Target, a lasso peptide biosynthesis PqqD family chaperone from Gammaproteobacteria (possibly one domain of the protein): MSELTLDCKLRRKPDQIFTDMDGDTVMMVPETGNYFGISGTGSRIWELLEAPQSITDIVEQICNEYEVTEQQCQQDTLSFCQSLVDNQLVDIQS

Starting binder, a 126-residue nanobody: QVQLVESGGGLVQAGGSLRLSCAASGNSFDVYLMGWYRQTPGSQRELVATILVRNNNYAGNTNYVDSVKGRFTISGDNAKNTVYLQMSSLKPEDTAVYYCNLLKFLTLHGDPGNYWGQGTQVTVSS

Structure prediction before any mutation:
Amino acid sequence: MSELTLDCKLRRKPDQIFTDMDGDTVMMVPETGNYFGISGTGSRIWELLEAPQSITDIVEQICNEYEVTEQQCQQDTLSFCQSLVDNQLVDIQS
Amino acid sequence: QVQLVESGGGLVQAGGSLRLSCAASGNSFDVYLMGWYRQTPGSQRELVATILVRNNNYAGNTNYVDSVKGRFTISGDNAKNTVYLQMSSLKPEDTAVYYCNLLKFLTLHGDPGNYWGQGTQVTVSS
């Protein structure tokens, strides 16, 4: 069992069907047919993952937009990205 | 522990009306989508209507499947933490078990969730 690390690169899986709902993101997961929603700063991370991004790069961008310590931002971003992987929404690149 | 309790189903003649209710408890989420799905035996659940809830405000965006637009209205009551489906001009094809659903959104600080009620039968006679 491996957890994500800061040097892992992620990218949204292709062919995702999603829409904006008042600033939140709602999508259907093709593999399961279930709906999934993303809100808050997480929607910004979702936008960034249109292209491959390392978690380090995501943290750098999010910490400029988000009123927490860098350590908290890093932990929260890792946890959030792990949730995206666990829900089959992104691919690990590399 | 999130619980969803549906009520208001029953038997009604075509052209009639019903109001379904879904009371939510045990949720303290910032953003979630509540809604109604319906299912007939042998079919997958079909989305009927949704309403976005943000900071306990039920006046968010609504969405409907085309077959119910103009006939069904989804709404919410912030004080009761309850979502309603007002069904009018009912047709026999609306006969189904109607399920309440709460979709908790993923945030940096909270895991997602997908919660269902037990269902309430709606039967529309011709």

The site spans target strands that carry M21, D24, V26 and Y35 to I38, loop residues such as D22 and S39, and a helical surface that includes T41, I45, D76, F80, S83 and L84. The nanobody approaches with its three CDR loops and part of its framework, and is numbered sequentially rather than by an antibody scheme. All structures and effects described here come from computation, and none has been confirmed by experiment. Each mutant is built on the current lead and compared with it.

## Mutant 1: F105->L

Binder F105, in CDR3, rests against target D24, V26, G37, I38 and S39. With leucine in its place, the modelled interaction gets weaker. No reliable pose emerges, so new contacts cannot be assigned. A flat aromatic ring probably covers the surface around G37, which has no side chain, better than a smaller branched group does.

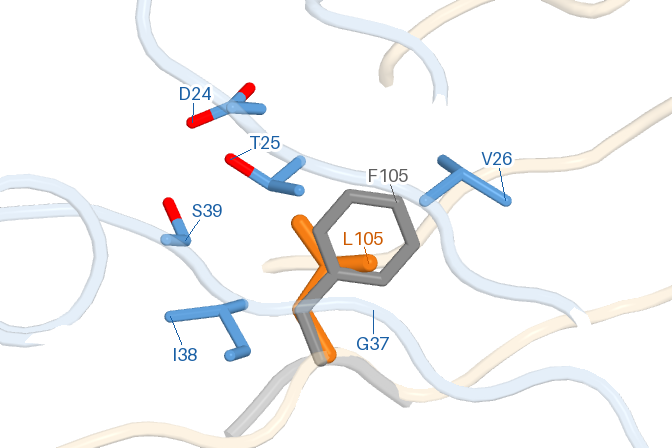
F105->L beside target D24, V26, G37, I38 and S39, with the old side chain in gray, the new one in orange and target residues in blue. Each close-up shows one of several predicted models, with close polar atoms joined by dashes; only those that persist from model to model count as bonds in the text.

## Mutant 2: L103->Q

Binder L103, also in CDR3, lies against target Y35 and F36. Glutamine leaves the prediction essentially unchanged, and the starting design remains the current lead. Q103 touches Y35 but not F36, while binder L33 shifts from target M21 to Y35 and binder T50 also reaches Y35. These gains may offset the losses.

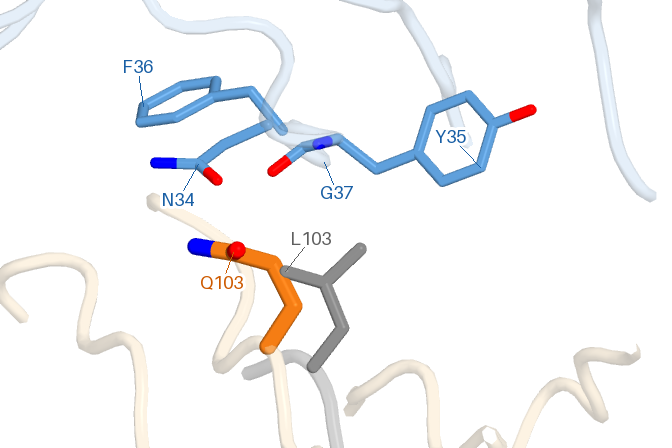
L103->Q with target N34, Y35, F36 and G37.

## Mutant 3: L108->S

In CDR3, binder L108 contacts target T41, D76 and F80 on the helical surface. The serine mutant is disfavored by the calculation. Its placement is uncertain, but a small polar side chain would be expected to give up much of leucine's nonpolar contact with F80.

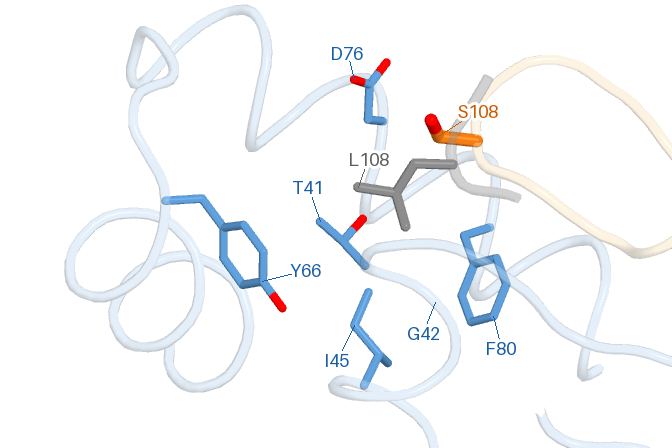
L108->S with target T41, I45, Y66, D76 and F80.

## Mutant 4: L103->G

This change removes the binder side chain that meets target Y35 and F36. The mutant comes out behind in the prediction and has no dependable pose. Since glutamine is tolerated here, the likely problem is the absence of any side chain, or the backbone flexibility that glycine adds.

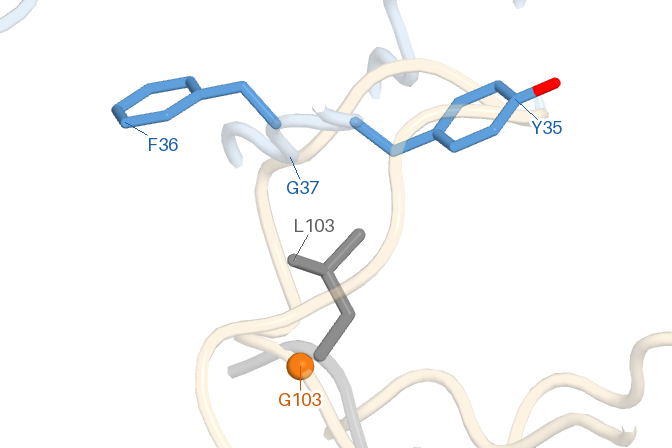
L103->G, laid onto the earlier design's pose, with target Y35, F36 and G37.

## Mutant 5: L103->V

The same binder leucine, against target Y35 and F36, is shortened to valine. This mutant is predicted to bind better and becomes the current lead. V103 touches the same residues, so the contacts alone do not explain the gain. Valine's branching near the backbone favors an extended chain and may steady the base of CDR3, which would also fit the poor result with glycine.

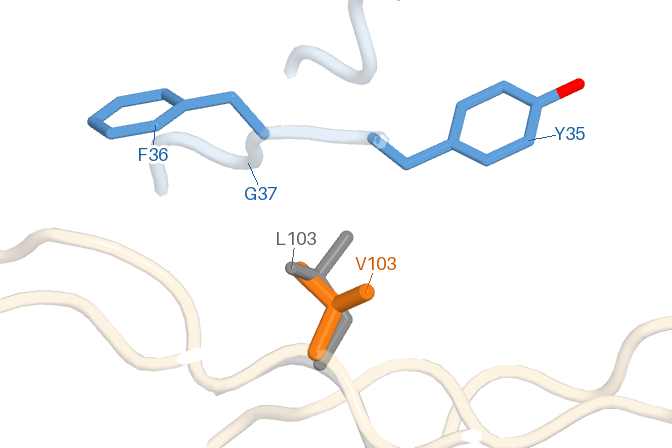
L103->V with target Y35, F36 and G37.

## Mutant 6: D111->E

Binder D111, in CDR3, only grazes target S83. With glutamate the modelled interaction gets stronger, and the change is carried forward. E111 forms a hydrogen bond to S83. The charge is the same, so the extra methylene probably helps by bringing the carboxylate within reach of the serine.

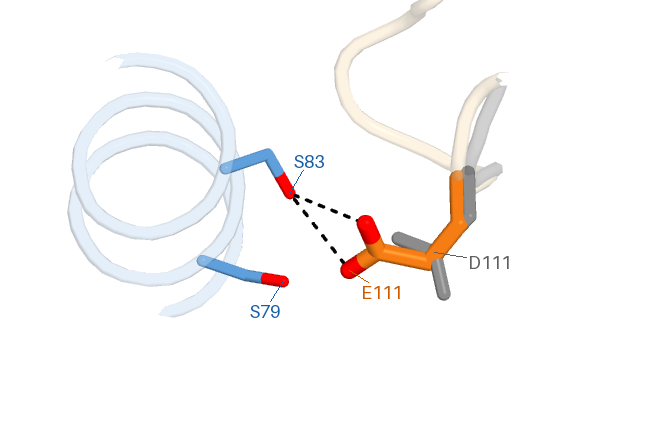
D111->E with target S79 and S83.

## Mutant 7: L108->I

In the current lead, binder L108 sits among target T41, I45, D76 and F80. Its isomer isoleucine is predicted to bind worse. I108 retains T41 and D76 but loses I45 and F80. Moving the branch toward the backbone apparently withdraws the side chain from its hydrophobic partners, suggesting that shape matters as well as nonpolar character.

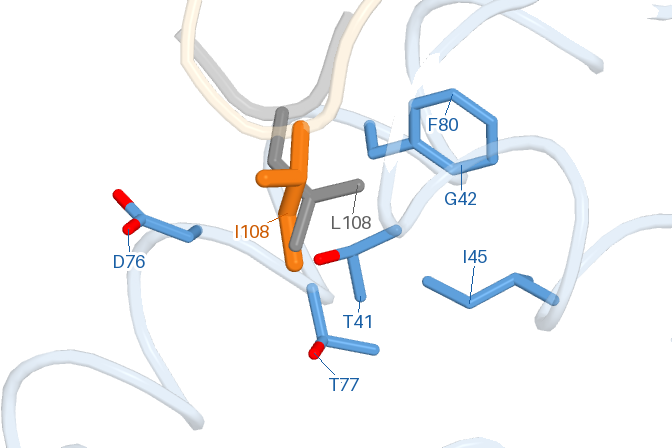
L108->I with target T41, I45, D76 and F80.

## Mutant 8: L106->F

Binder L106, in CDR3, nestles among target F36, F80, S83 and L84, and its backbone hydrogen-bonds to the backbone of G37 and S39. Phenylalanine comes out far behind in the prediction. The model cannot place this mutant with confidence. The ring may be too bulky for the pocket, and crowding could also disturb the backbone pairing.

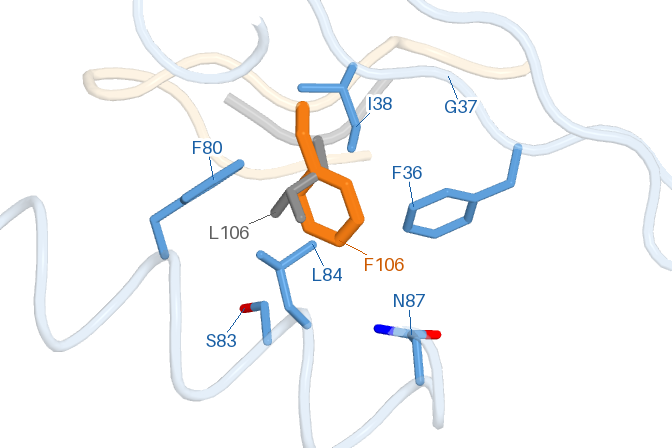
L106->F with target F36, G37, I38, F80, S83 and L84.

## Mutant 9: T50->H

Binder T50, in CDR2, makes only marginal contact with target Y35. The calculation favors histidine, which joins the current lead. H50 lies against Y35, and binder framework residue Q44 gains a hydrogen bond to the backbone of target T32. The larger ring plausibly fills a gap beside the tyrosine, though the distant bond may also contribute.

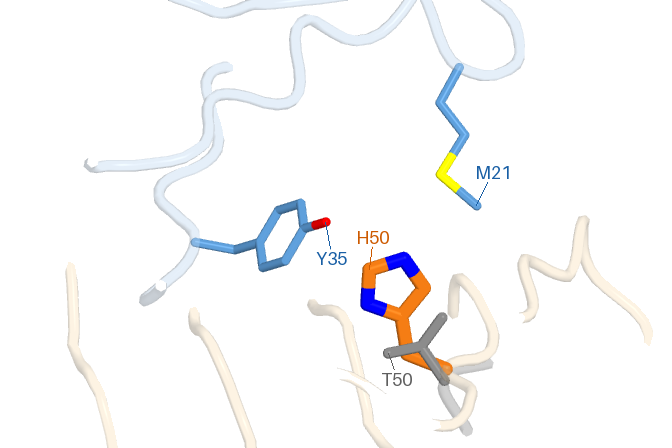
T50->H with target M21 and Y35.

## Mutant 10: R54->F

Binder R54, in CDR2, forms salt bridges with target D22 and D24 and a hydrogen bond to the D22 backbone. Phenylalanine makes the modelled interaction much weaker. No trustworthy pose is obtained. The probable cause is that an uncharged ring with no hydrogen-bond donors cannot replace arginine at this acidic patch.

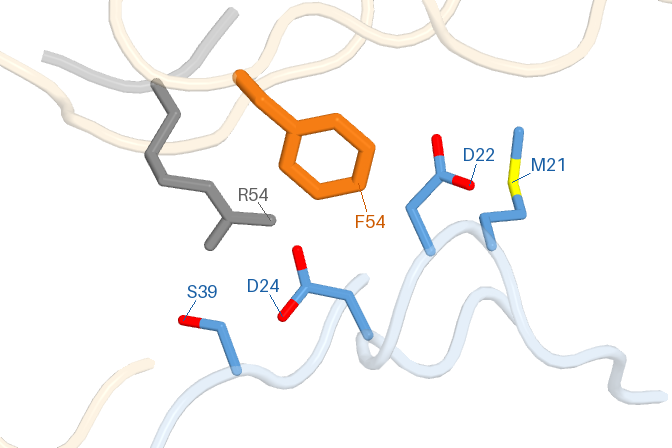
R54->F with target M21, D22, D24 and S39.

## Mutant 11: L108->S

Serine is tested again, now in a lead carrying H50, V103 and E111, where binder L108 contacts target T41, I45, D76 and F80. The mutant is predicted to bind worse. S108 hydrogen-bonds to T41 and touches D76, but reaches neither I45 nor F80. The new polar bond seems insufficient to repay the lost hydrophobic packing.

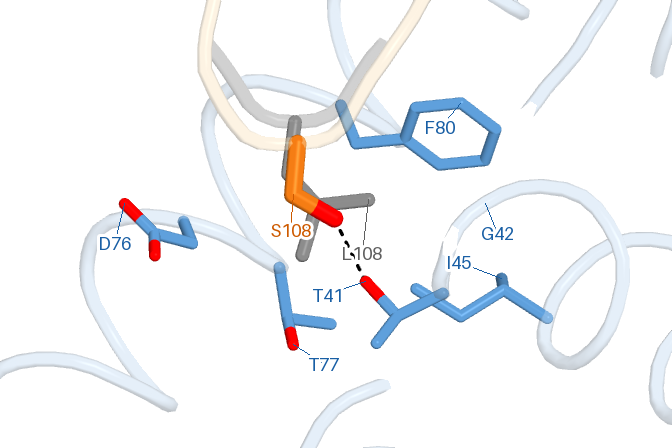
L108->S with target T41, I45, D76, T77 and F80.

## Mutant 12: L52->Y

Binder L52, in CDR2, leans on target M21. Tyrosine comes out ahead in the prediction and is retained. Y52 contacts M21, D22 and D24, with hydrogen bonds to D24 and the M21 backbone. Elsewhere, binder N63 gains a hydrogen bond to target Y35, and binder L33 loses contact with M21. A ring tipped with a hydroxyl probably suits this mixed surface, covering the methionine while satisfying nearby polar groups.

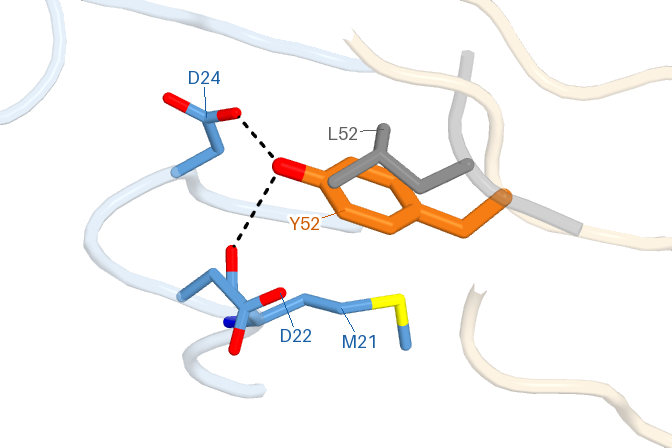
L52->Y with target M21, D22 and D24.

## Mutant 13: L106->I

Isoleucine replaces the binder leucine that occupies the pocket of target F36, F80, S83 and L84 and pairs with the G37 and S39 backbone. The calculation strongly disfavors it. I106 preserves the backbone bonds but, of the pocket residues, touches only F80. Binder V31 and T107 lose target S39, and binder Q44 no longer rests on target T32, although binder H109 gains a hydrogen bond to target D76. Together with the phenylalanine result, this suggests a pocket closely matched to leucine's size and branching.

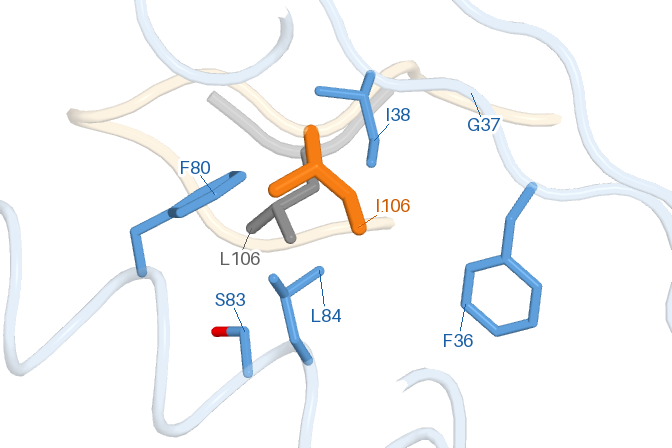
L106->I with target F36, G37, I38, F80, S83 and L84.

## Mutant 14: L108->S

With Y52 in the current lead, binder L108 touches target Y66 as well as T41, I45, D76 and F80. On changing it to serine, the modelled interaction again gets weaker. S108 contacts only D76, and neighboring binder H109 loses its hydrogen bond to Y66. Leucine may therefore both fill this surface and help position the adjacent part of the loop.

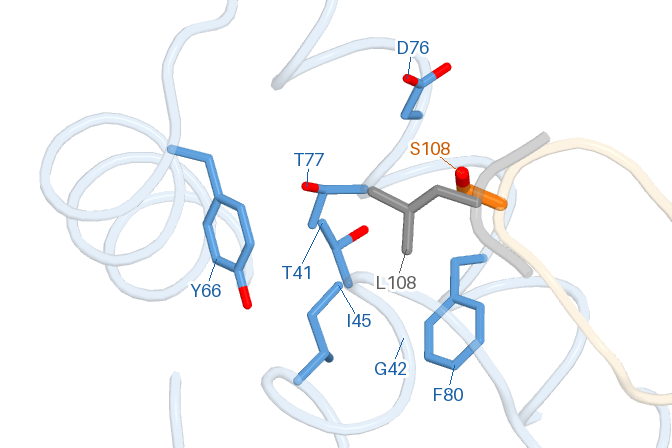
L108->S with target T41, I45, Y66, D76 and F80.

## Mutant 15: F105->L

Binder F105 still covers target D24, V26 and G37 to S39 when leucine is retested in the current lead. The mutant is predicted to bind much worse, and its pose is again unresolved. The accumulated changes do not appear to make the aromatic ring dispensable.

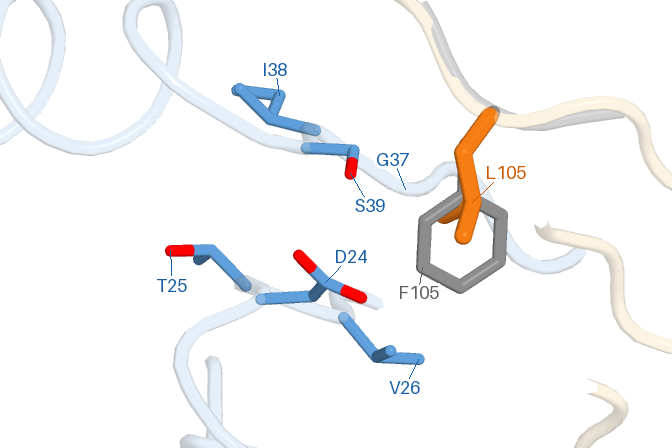
F105->L with target D24, T25, V26, G37, I38 and S39.

## Mutant 16: L33->K

Binder L33, in CDR1, now rests on target Y35. Lysine falls far behind in the prediction. Without a credible pose the cause is uncertain, but placing a charge in the close packing around Y35 would probably be costly.

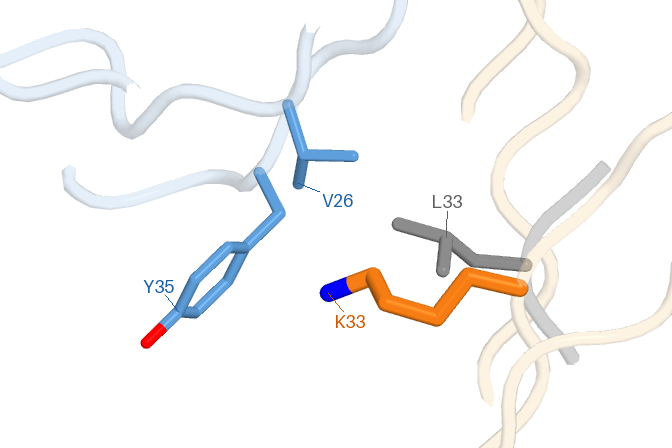
L33->K with target V26 and Y35.

## Resulting design

The best design is mutant 12, which combines T50->H/L52->Y/L103->V/D111->E. It is predicted to bind far better than the starting nanobody, and its interface is modelled with confidence.

Final sequence: QVQLVESGGGLVQAGGSLRLSCAASGNSFDVYLMGWYRQTPGSQRELVAHIYVRNNNYAGNTNYVDSVKGRFTISGDNAKNTVYLQMSSLKPEDTAVYYCNLVKFLTLHGEPGNYWGQGTQVTVSS

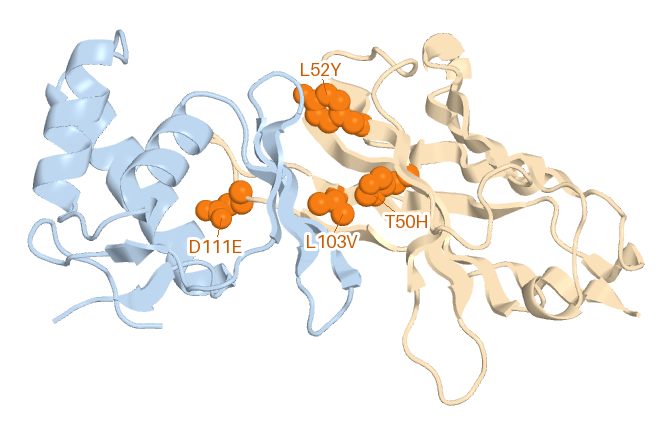
The whole final complex, with the target in pale blue, the binder in pale orange and the side chains that differ from the start as orange spheres.

## What the target wants

The predictions favor a hydrophobic CDR3 anchor of specific shape. Binder position 105 prefers phenylalanine over target V26 and G37 to S39. Position 106 prefers leucine among target F36, F80 and L84, with its backbone paired to G37 and S39. Position 108 prefers leucine against target I45 and F80.

Around this anchor, the calculation favors binder R54 and Y52 at the patch formed by target M21, D22 and D24, binder H50 and L33 against target Y35, and binder E111 reaching target S83. Valine is preferred at binder position 103, perhaps for loop shape, as it is not among the clear contacts in the final model.

The changes to avoid, according to the predictions, are leucine at 105, phenylalanine or isoleucine at 106, serine or isoleucine at 108, glycine at 103, lysine at 33 and phenylalanine in place of the charged arginine at 54.